Single and paired replacements in an antibody Fv against a Bacteroidota HTH HARE-type domain-containing protein

A tyrosine in a loop near the C-terminal end of the target is the most distinctive residue of this site: an aromatic ring beside an isoleucine, facing a helix lined with glutamates. The target is an HTH HARE-type domain-containing protein from Bacteroidota, and the sequence shown may be one domain of it. The binder is an antibody Fv. All structures and binding effects here are computed estimates, and only experiments could confirm them.

Target sequence: MLNKLTLHEAIIEVLESKPGKKATTQEIASEINSKKLYIRKDKQQLPAYQVMMRTKLAKGRYHHLFDFMEPDIVKLKNIYTLK
Starting design: VH: QVQLVQSGAEVKKPGASVKVSCKASGYKIGDGSISWVRQAPGQGLEWMGVINNDDTTKYAQKLQGRVTMTTDTSTSTAYMELRSLRSDDTAVYYCARVFYSSFGVWGQGTTVTVSS VL: DIQMTQSPSSLSASVGDRVTITCRASEDIDKYLSWYQQKPGKAPKLLIYAADFVRTGVPSRFSGSGSGTDFTLTISSLQPEDFATYYCQQGYSPPTFGQGTKLEIK

The predicted pose of the binder on its target:
């Protein structure tokens, strides 16, 4: 198997390491690519818009995991004891 | 591939302290938060606290004042120290990497036995 | 503290059975609920997070559902390797765990 994480799990892993548990879609995509946390089937670099598509759109499937703050910031919706 | 490897079993007397280590491989300790969870013999799981990648901490209320969690990023190792031990601190102690609001990767556990 | 109550505390089932385990929170925890499997002498293993997301690498026979205060873990066709104790955990406030459900295979 090529990927150990799904795309949304890779996004979670990136956000866990960030101040405020948030980052831009470009920062997230860049870190996923550089650390190879998720590799597309076509092996091309993950673009920032696919991070936006997964976190903001996808028919709301992932809105429980992420907040999207316009224009391009994704924040992890983990409210457990670390606040 | 992420792994957490903990230090070996400890036998302590009441009043002593114990310091358990948790070494990360496959990622740097500074890339996430580490929680500590313990399990007394035959009992369930009890959260002890968390240390974040910026070294801020939060401890379970019942342990406040007796526990300290630290990291050493140069060795990719987290530590949990529990002081003023008593017999009901006998447990297996786990470190775990925080994932969302869950614990995604766990160490193998460290048995700490507190007896006279 | 948010108390998590699991039921049943233990059960026996046969290979191939559909098994459900429930977890009830003392207050609304939205979907901040996780399920773990623990085998004797081993650390817990994350199965389900955010109430219904299956962790990568966990067999598809495991599923979770619920929100608010009532949550369910389901094993659709029990396998011999599923003998274990199962725990729920809330992540809405300082984490607390259910008391566990011991699943024995007949």
């Amino acid at each position: 198997m090529l990927n150990k994480l799904t795309l949304h799990e890779a996004i979670i892993e990136v956000l866990e390491s960030k101040p405020g548990k948030k980052a831009t879609t470009q920062e997230i995509a860049s870190e996923i690519n550089s650390k190879k946390l998720y590799i597309r089937k076509d092996k091309q670099q993950l673009p920032a818009y696919q991070v936006m598509m997964r976190t903001k759109l996808a028919k709301g499937r992932y809105h429980h995991l992420f907040d999207f703050m316009e224009p391009d910031i994704v924040k992890l919706k983990n409210i457990y004891t670390l606040k | 591939q992420v792994q957490l490897v903990q230090s070996g079993a400890e036998v302590k007397k009441p009043g002593a302290s114990v310091k358990v280590s948790c070494k990360a491989s496959g990622y740097k300790i500074g890339d996430g938060s580490i929680s500590w969870v313990r399990q007394a013999p035959g009992q369930g799981l009890e959260w002890m606290g968390v240390i974040n990648n910026d070294d801020t901490t939060k401890y379970a209320q019942k342990l406040q004042g007796r526990v300290t969690m630290t990291t050493d990023t140069s060795t990719s190792t987290a530590y949990m120290e529990l002081r003023s031990l008593r017999s009901d601190d006998t447990a297996v102690y786990y470190c775990a990497r925080v994932f969302y609001s869950s614990f995604g990767v766990w160490g193998q556990g460290t048995t700490v036995t507190v007896s006279s | 503290d948010i108390q998590m109550t699991q039921s049943p505390s233990s059960l026996s089932a046969s290979v191939g059975d559909r098994v459900t385990i429930t977890c009830r929170a003392s207050e609304d925890i939205d979907k901040y609920l996780s399920w773990y499997q623990q085998k004797p002498g081993k650390a817990p293993k994350l199965l389900i997070y955010a109430a219904d997301f299956v962790r990568t690498g966990v067999p598809s026979r495991f599923s979770g559902s619920g929100s608010g205060t009532d949550f369910t873990l389901t094993i659709s066709s029990l396998q011999p390797e599923d003998f274990a104790t199962y725990y729920c955990q809330q992540g809405y406030s300082p984490p607390t765990f259910g008391q566990g459900t011991k699943l024995e295979i007949k």

The tyrosine is Y80, its neighbor is I79, and the glutamates are E9, E13 and E16. Binder residues carry the prefix H: (heavy chain) or L: (light chain), numbered sequentially along each chain; residues without a prefix belong to the target. In the starting design, CDR-H3 lies between the glutamate helix and the loop around K77 to Y80, with H:R97 forming a salt bridge to E13. The light chain covers H8, E9, H64 and L65. Each mutant is compared with the parent, the best design so far.

1. The first mutant carries H:N52P, in CDR-H2. In the parent, here the starting design, H:N52 has no steady contact with the target. The replacement brings a predicted gain, and the mutant becomes the parent. H:P52 now rests against Y80, plausibly because an apolar ring suits an aromatic neighbor better than a polar amide does. Nearby, H:N53 switches its hydrogen bond from the backbone of S17 to K21, and H:D54 gains one to the backbone of G20.

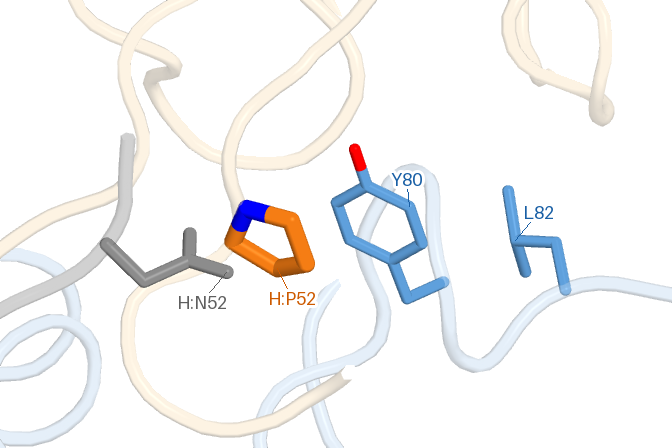
Close-up of H:N52P, with the old side chain in gray, the new one in orange and target residues Y80 and L82 in blue. These views use one predicted model apiece and draw its polar contacts as dashes; the text follows the consensus of the predictions, so the two can differ.

2. The next mutant carries L:P95S, in CDR-L3. The parent's proline lies against I79. The replacement is predicted to diminish binding, so the parent stays. L:S95 makes no steady contact, and L:D30 also loses its hydrogen bond to H64. A small polar side chain probably offers I79 too little apolar surface.

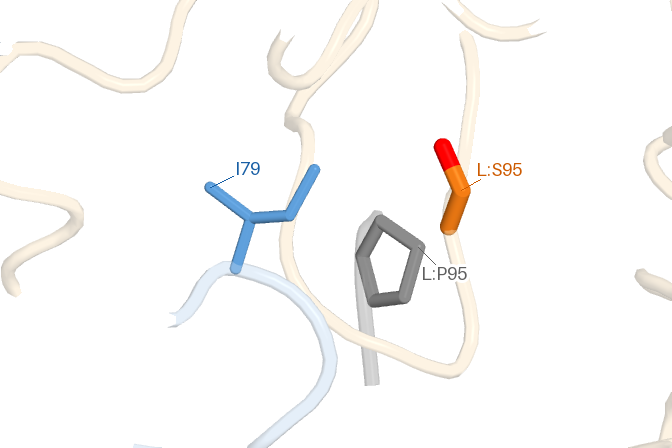
Close-up of L:P95S, with target residue I79.

3. This mutant carries H:Y100F, in CDR-H3. The parent's tyrosine contacts H64, L65 and K77, and its side chain hydrogen-bonds to the backbone of H64. Its own backbone bonds to E16 and to the backbone of I79. Binding is predicted to be boosted, and H:F100 enters the parent. The phenylalanine keeps the backbone bond to E16 and touches L65, L76 and K77, while the bonds to H64 and I79 disappear. The aromatic ring, more than the hydroxyl, seems to matter here.

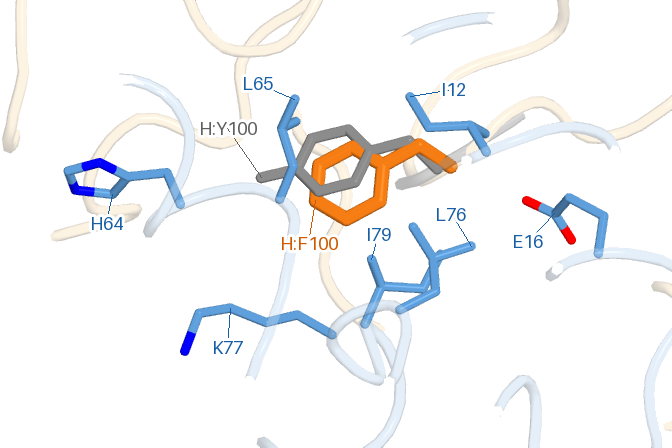
Close-up of H:Y100F, with target residues I12, E16, H64, L65, L76, K77 and I79.

4. The replacement here is H:F99L, also in CDR-H3. The parent's phenylalanine lies against E9, I12 and E13 on the glutamate helix. The result is a large predicted loss, and the parent is retained. H:L99 only grazes I12 and E16. Leucine is apolar too, so the likely deficit is the size and aromatic character of the lost ring.

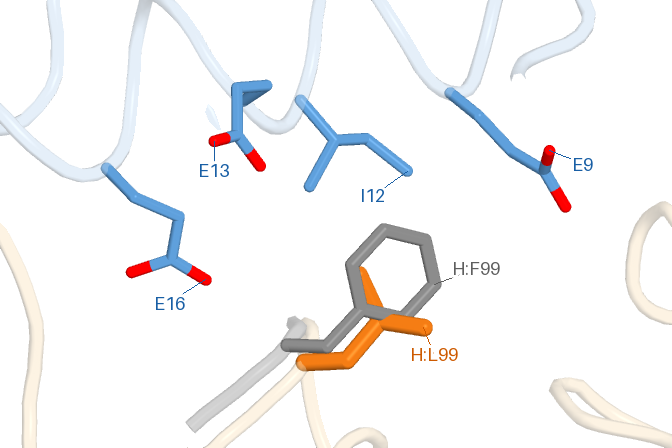
Close-up of H:F99L, with target residues E9, I12, E13 and E16.

5. At the same position, this mutant carries H:F99D, replacing the ring that covers E9, I12 and E13. It is predicted to diminish binding greatly, and the parent is unchanged. The model gives no reliable placement for the mutant, so its contacts cannot be read. A negative charge among glutamates would be expected to meet repulsion.

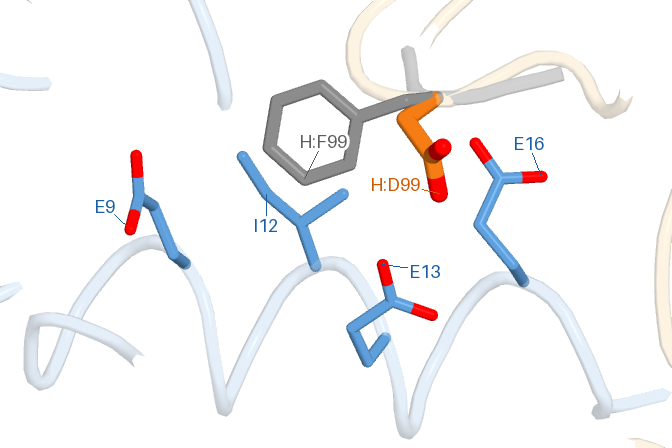
Close-up of H:F99D, laid onto the earlier design's pose, with target residues E9, I12, E13 and E16.

6. Two replacements are combined: H:G32N in CDR-H1 and H:F100M in CDR-H3. In the parent, H:G32 makes only marginal contact with E16, while H:F100 touches L65, L76 and K77 and bonds through its backbone to E16. Together they give a predicted loss, and the parent stays. H:N32 still makes only marginal contact. H:M100 keeps the backbone bond and reaches I12, L65 and L76, but not K77. Loss of the aromatic ring may contribute, though the pair does not separate the two effects.

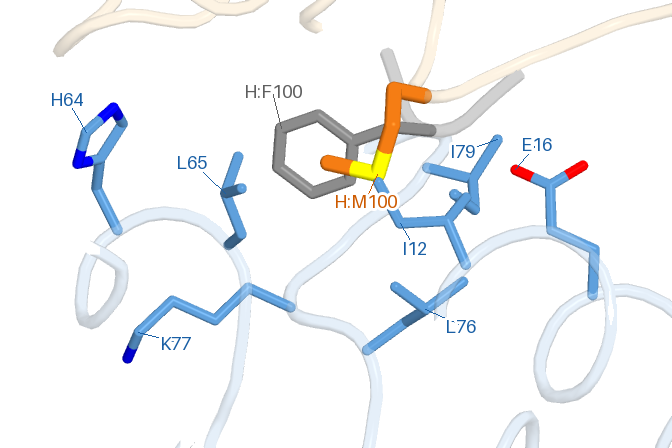
Close-up of H:F100M, from the mutant that also carries H:G32N, with target residues I12, E16, H64, L65, L76, K77 and I79.

7. This mutant carries H:F100K, which puts an amine where the parent's ring meets L65, L76 and K77. A large predicted loss follows, and the replacement is not kept. No reliable pose emerges, so the new contacts remain unknown. A positive charge is likely to be poorly suited to a pocket containing two leucines and a lysine.

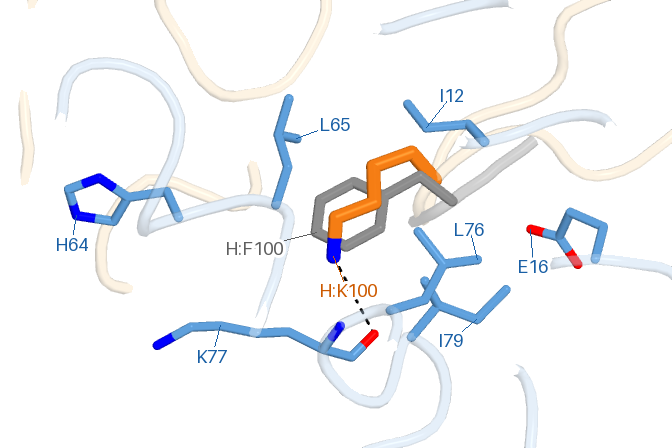
Close-up of H:F100K, with target residues I12, E16, H64, L65, L76, K77 and I79.

8. H:F99W+H:S101V changes two CDR-H3 residues. In the parent, H:F99 covers E9, I12 and E13, and H:S101 touches I79. The pair is predicted to boost binding, and both replacements enter the parent. H:W99 stays against E9 and I12 and adds a side-chain hydrogen bond to E13; H:V101 touches N78 as well as I79. A larger aromatic and a more apolar side chain both seem compatible with their surroundings, but the gain cannot be divided between them.

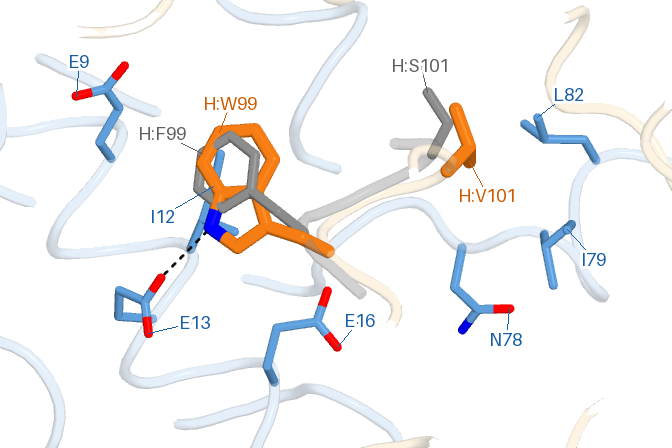
Close-up of H:F99W+H:S101V, with target residues E9, I12, E13, E16, N78, I79 and L82.

9. The mutant H:F100I+L:Y92L alters CDR-H3 and CDR-L3. The parent's H:F100 touches H64, L65 and K77 and bonds through its backbone to E16; L:Y92 lies on L82 and K83. The pair produces a large predicted loss, leaving the parent in place. H:I100 shifts to I12 and L76 with its backbone bond intact, and L:L92 keeps only L82. Two aromatic rings are lost at once, a plausible cause that cannot be assigned to either position.

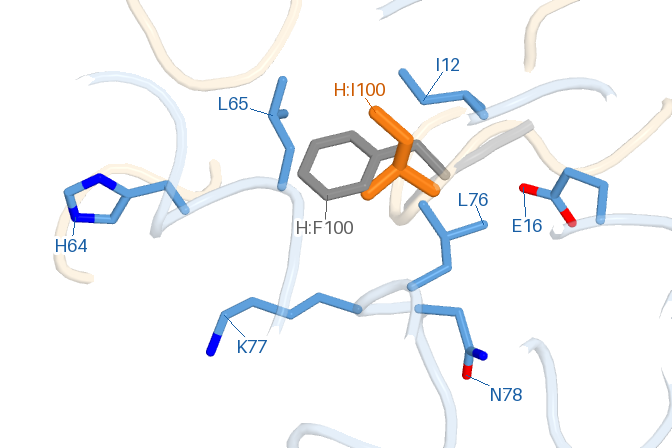
Close-up of H:F100I, from the mutant that also carries L:Y92L, with target residues I12, E16, H64, L65, L76, K77 and N78.

10. Here the replacement is L:T56R, in CDR-L2. The parent's threonine touches K4 and L5 and hydrogen-bonds to E9 through both backbone and side chain. Predicted binding is about unchanged, so the parent stays. L:R56 keeps the backbone bond and the K4 and L5 contacts, reaches T6, and exchanges the side-chain bond to E9 for one to the backbone of N3. These gains and losses may simply offset each other.

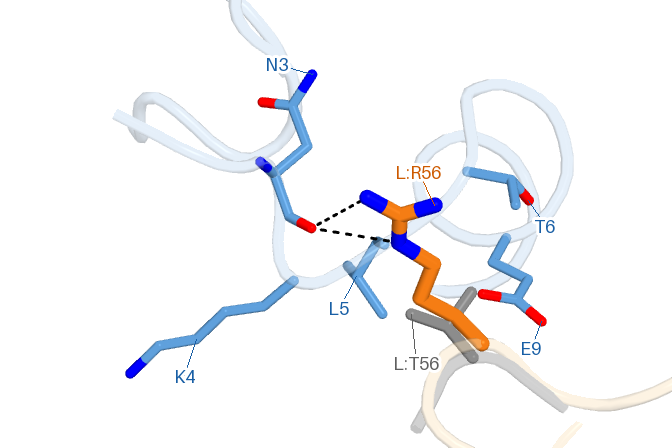
Close-up of L:T56R, with target residues N3, K4, L5, T6 and E9.

11. L:Y49H+L:Y92A replaces a framework tyrosine and a CDR-L3 tyrosine. In the parent, L:Y49 hydrogen-bonds to H8 and E9 and also lies against L65, while L:Y92 covers L82 and K83. The mutant shows a large predicted loss and is set aside. L:H49 only grazes H8 and I12, and L:A92 has slight contact with I79 and Y80. The loss of side-chain surface at both sites is a likely cause, with the two shares unresolved.

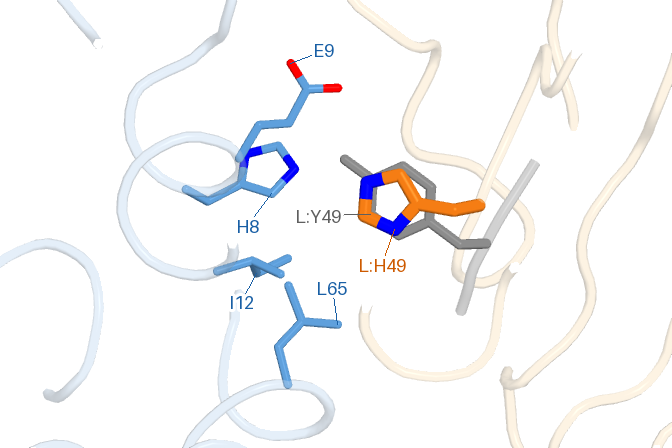
Close-up of L:Y49H, from the mutant that also carries L:Y92A, with target residues H8, E9, I12 and L65.

12. This mutant carries H:V98Y, in CDR-H3, where the parent's valine makes only slight contact with E16. The replacement is predicted to diminish binding, and the parent remains. Yet H:Y98 gains contact with I79, and H:D54 forms a salt bridge with K21; the only listed loss is the contact between L:Y32 and K77. The contacts do not account for the outcome.

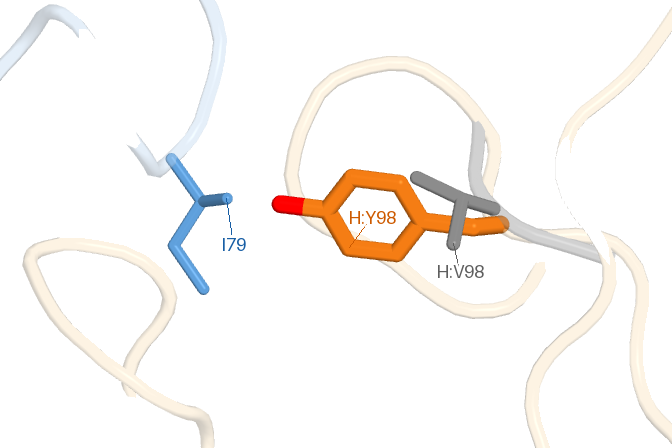
Close-up of H:V98Y, with target residue I79.

13. H:F100Y restores the starting residue in the present parent, whose phenylalanine touches H64, L65 and K77 and bonds through its backbone to E16. Predicted binding is about the same, and the parent keeps H:F100. H:Y100 retains all these contacts and regains its side-chain bond to the backbone of H64 and its backbone bond with that of I79, while L:Y32 loses its own bond to the H64 backbone. The shared aromatic ring probably explains the near tie.

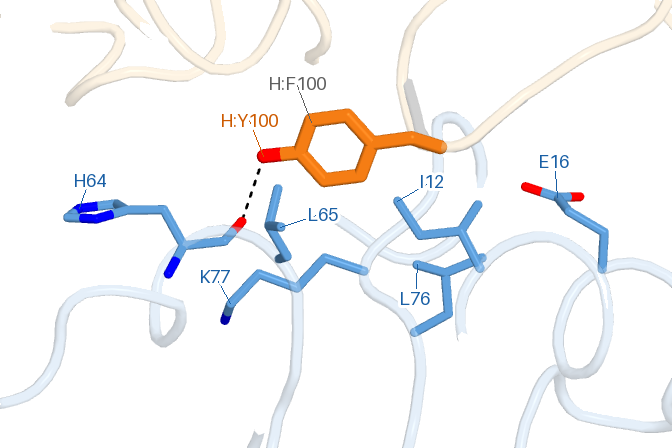
Close-up of H:F100Y, with target residues I12, E16, H64, L65, L76 and K77.

14. L:A50I+L:T56Q changes two CDR-L2 residues. The parent's L:A50 barely meets L65; L:T56 touches K4 and L5 and bonds to E9 through backbone and side chain. The pair gives a predicted loss, so neither replacement is kept. L:I50 gains H64 and L65, and L:Q56 reaches T6 and the backbone of N3 but loses its side-chain bond to E9. Across the interface, H:V50 leaves Y80 and H:V101 leaves N78. The contacts are mixed and do not settle the cause.

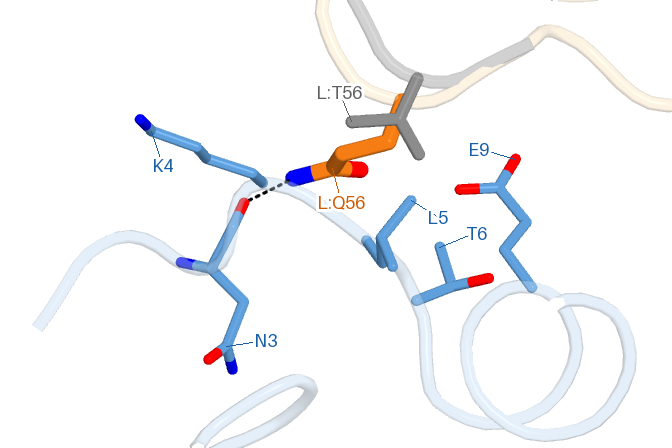
Close-up of L:T56Q, from the mutant that also carries L:A50I, with target residues N3, K4, L5, T6 and E9.

15. The replacement is L:S93W, in CDR-L3. The parent's serine has slight contact with I79, Y80 and K83. The predicted effect is close to nil, and the parent is kept. L:W93 lies firmly against I79 and Y80, so added aromatic contact does not by itself bring a gain here.

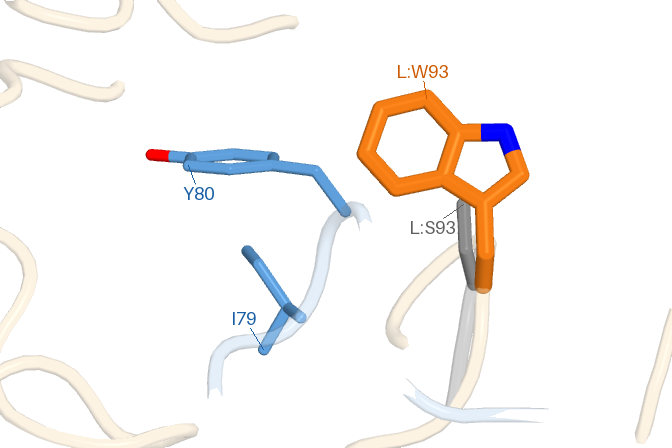
Close-up of L:S93W, with target residues I79 and Y80.

16. This mutant carries L:P95I, again at the CDR-L3 position where the parent's proline meets I79. Binding is predicted to stay about the same, and the parent does not change. L:I95 keeps the I79 contact, and H:V50 now touches I79 too. One apolar side chain appears able to stand in for another.

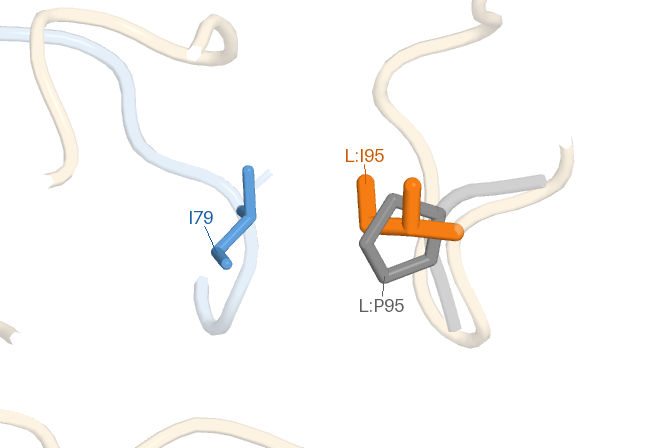
Close-up of L:P95I, with target residue I79.

The best design overall is therefore the parent formed at mutant 8, which combines H:N52P, H:Y100F, H:F99W and H:S101V. It shows a large predicted gain over the starting design.

Final design: VH: QVQLVQSGAEVKKPGASVKVSCKASGYKIGDGSISWVRQAPGQGLEWMGVIPNDDTTKYAQKLQGRVTMTTDTSTSTAYMELRSLRSDDTAVYYCARVWFVSFGVWGQGTTVTVSS VL: DIQMTQSPSSLSASVGDRVTITCRASEDIDKYLSWYQQKPGKAPKLLIYAADFVRTGVPSRFSGSGSGTDFTLTISSLQPEDFATYYCQQGYSPPTFGQGTKLEIK

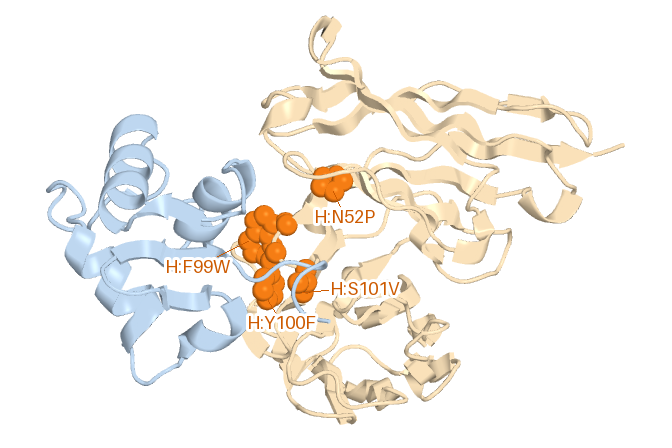
The whole final complex, with the target in pale blue, the binder in pale orange and the side chains that differ from the start as orange spheres.

For this target, the predictions favor a CDR-H3 with two neighboring aromatic residues. Position H:99 needs a large ring against E9 and I12: phenylalanine serves and tryptophan sits in the best design, whereas leucine and aspartate each cost much. Position H:100 accepts phenylalanine or tyrosine between the helix and K77; lysine is strongly disfavored, and methionine and isoleucine appear only in losing pairs.

Around I79 and Y80, the predictions favor apolar side chains: proline at H:52, and proline or isoleucine rather than serine at L:95. Valine at H:101 fits this pattern but is tested only alongside H:F99W. More contact is not always better, since tyrosine at H:98 is predicted to hurt and tryptophan at L:93 to change little. On the light chain, keeping tyrosines at L:49 and L:92 is the cautious choice, although their separate contributions are unknown. L:T56 tolerates arginine, while glutamine there is tested only with L:A50I, in a pair that loses. The salt bridge from H:R97 to E13 persists in the final design, but no mutant tests it.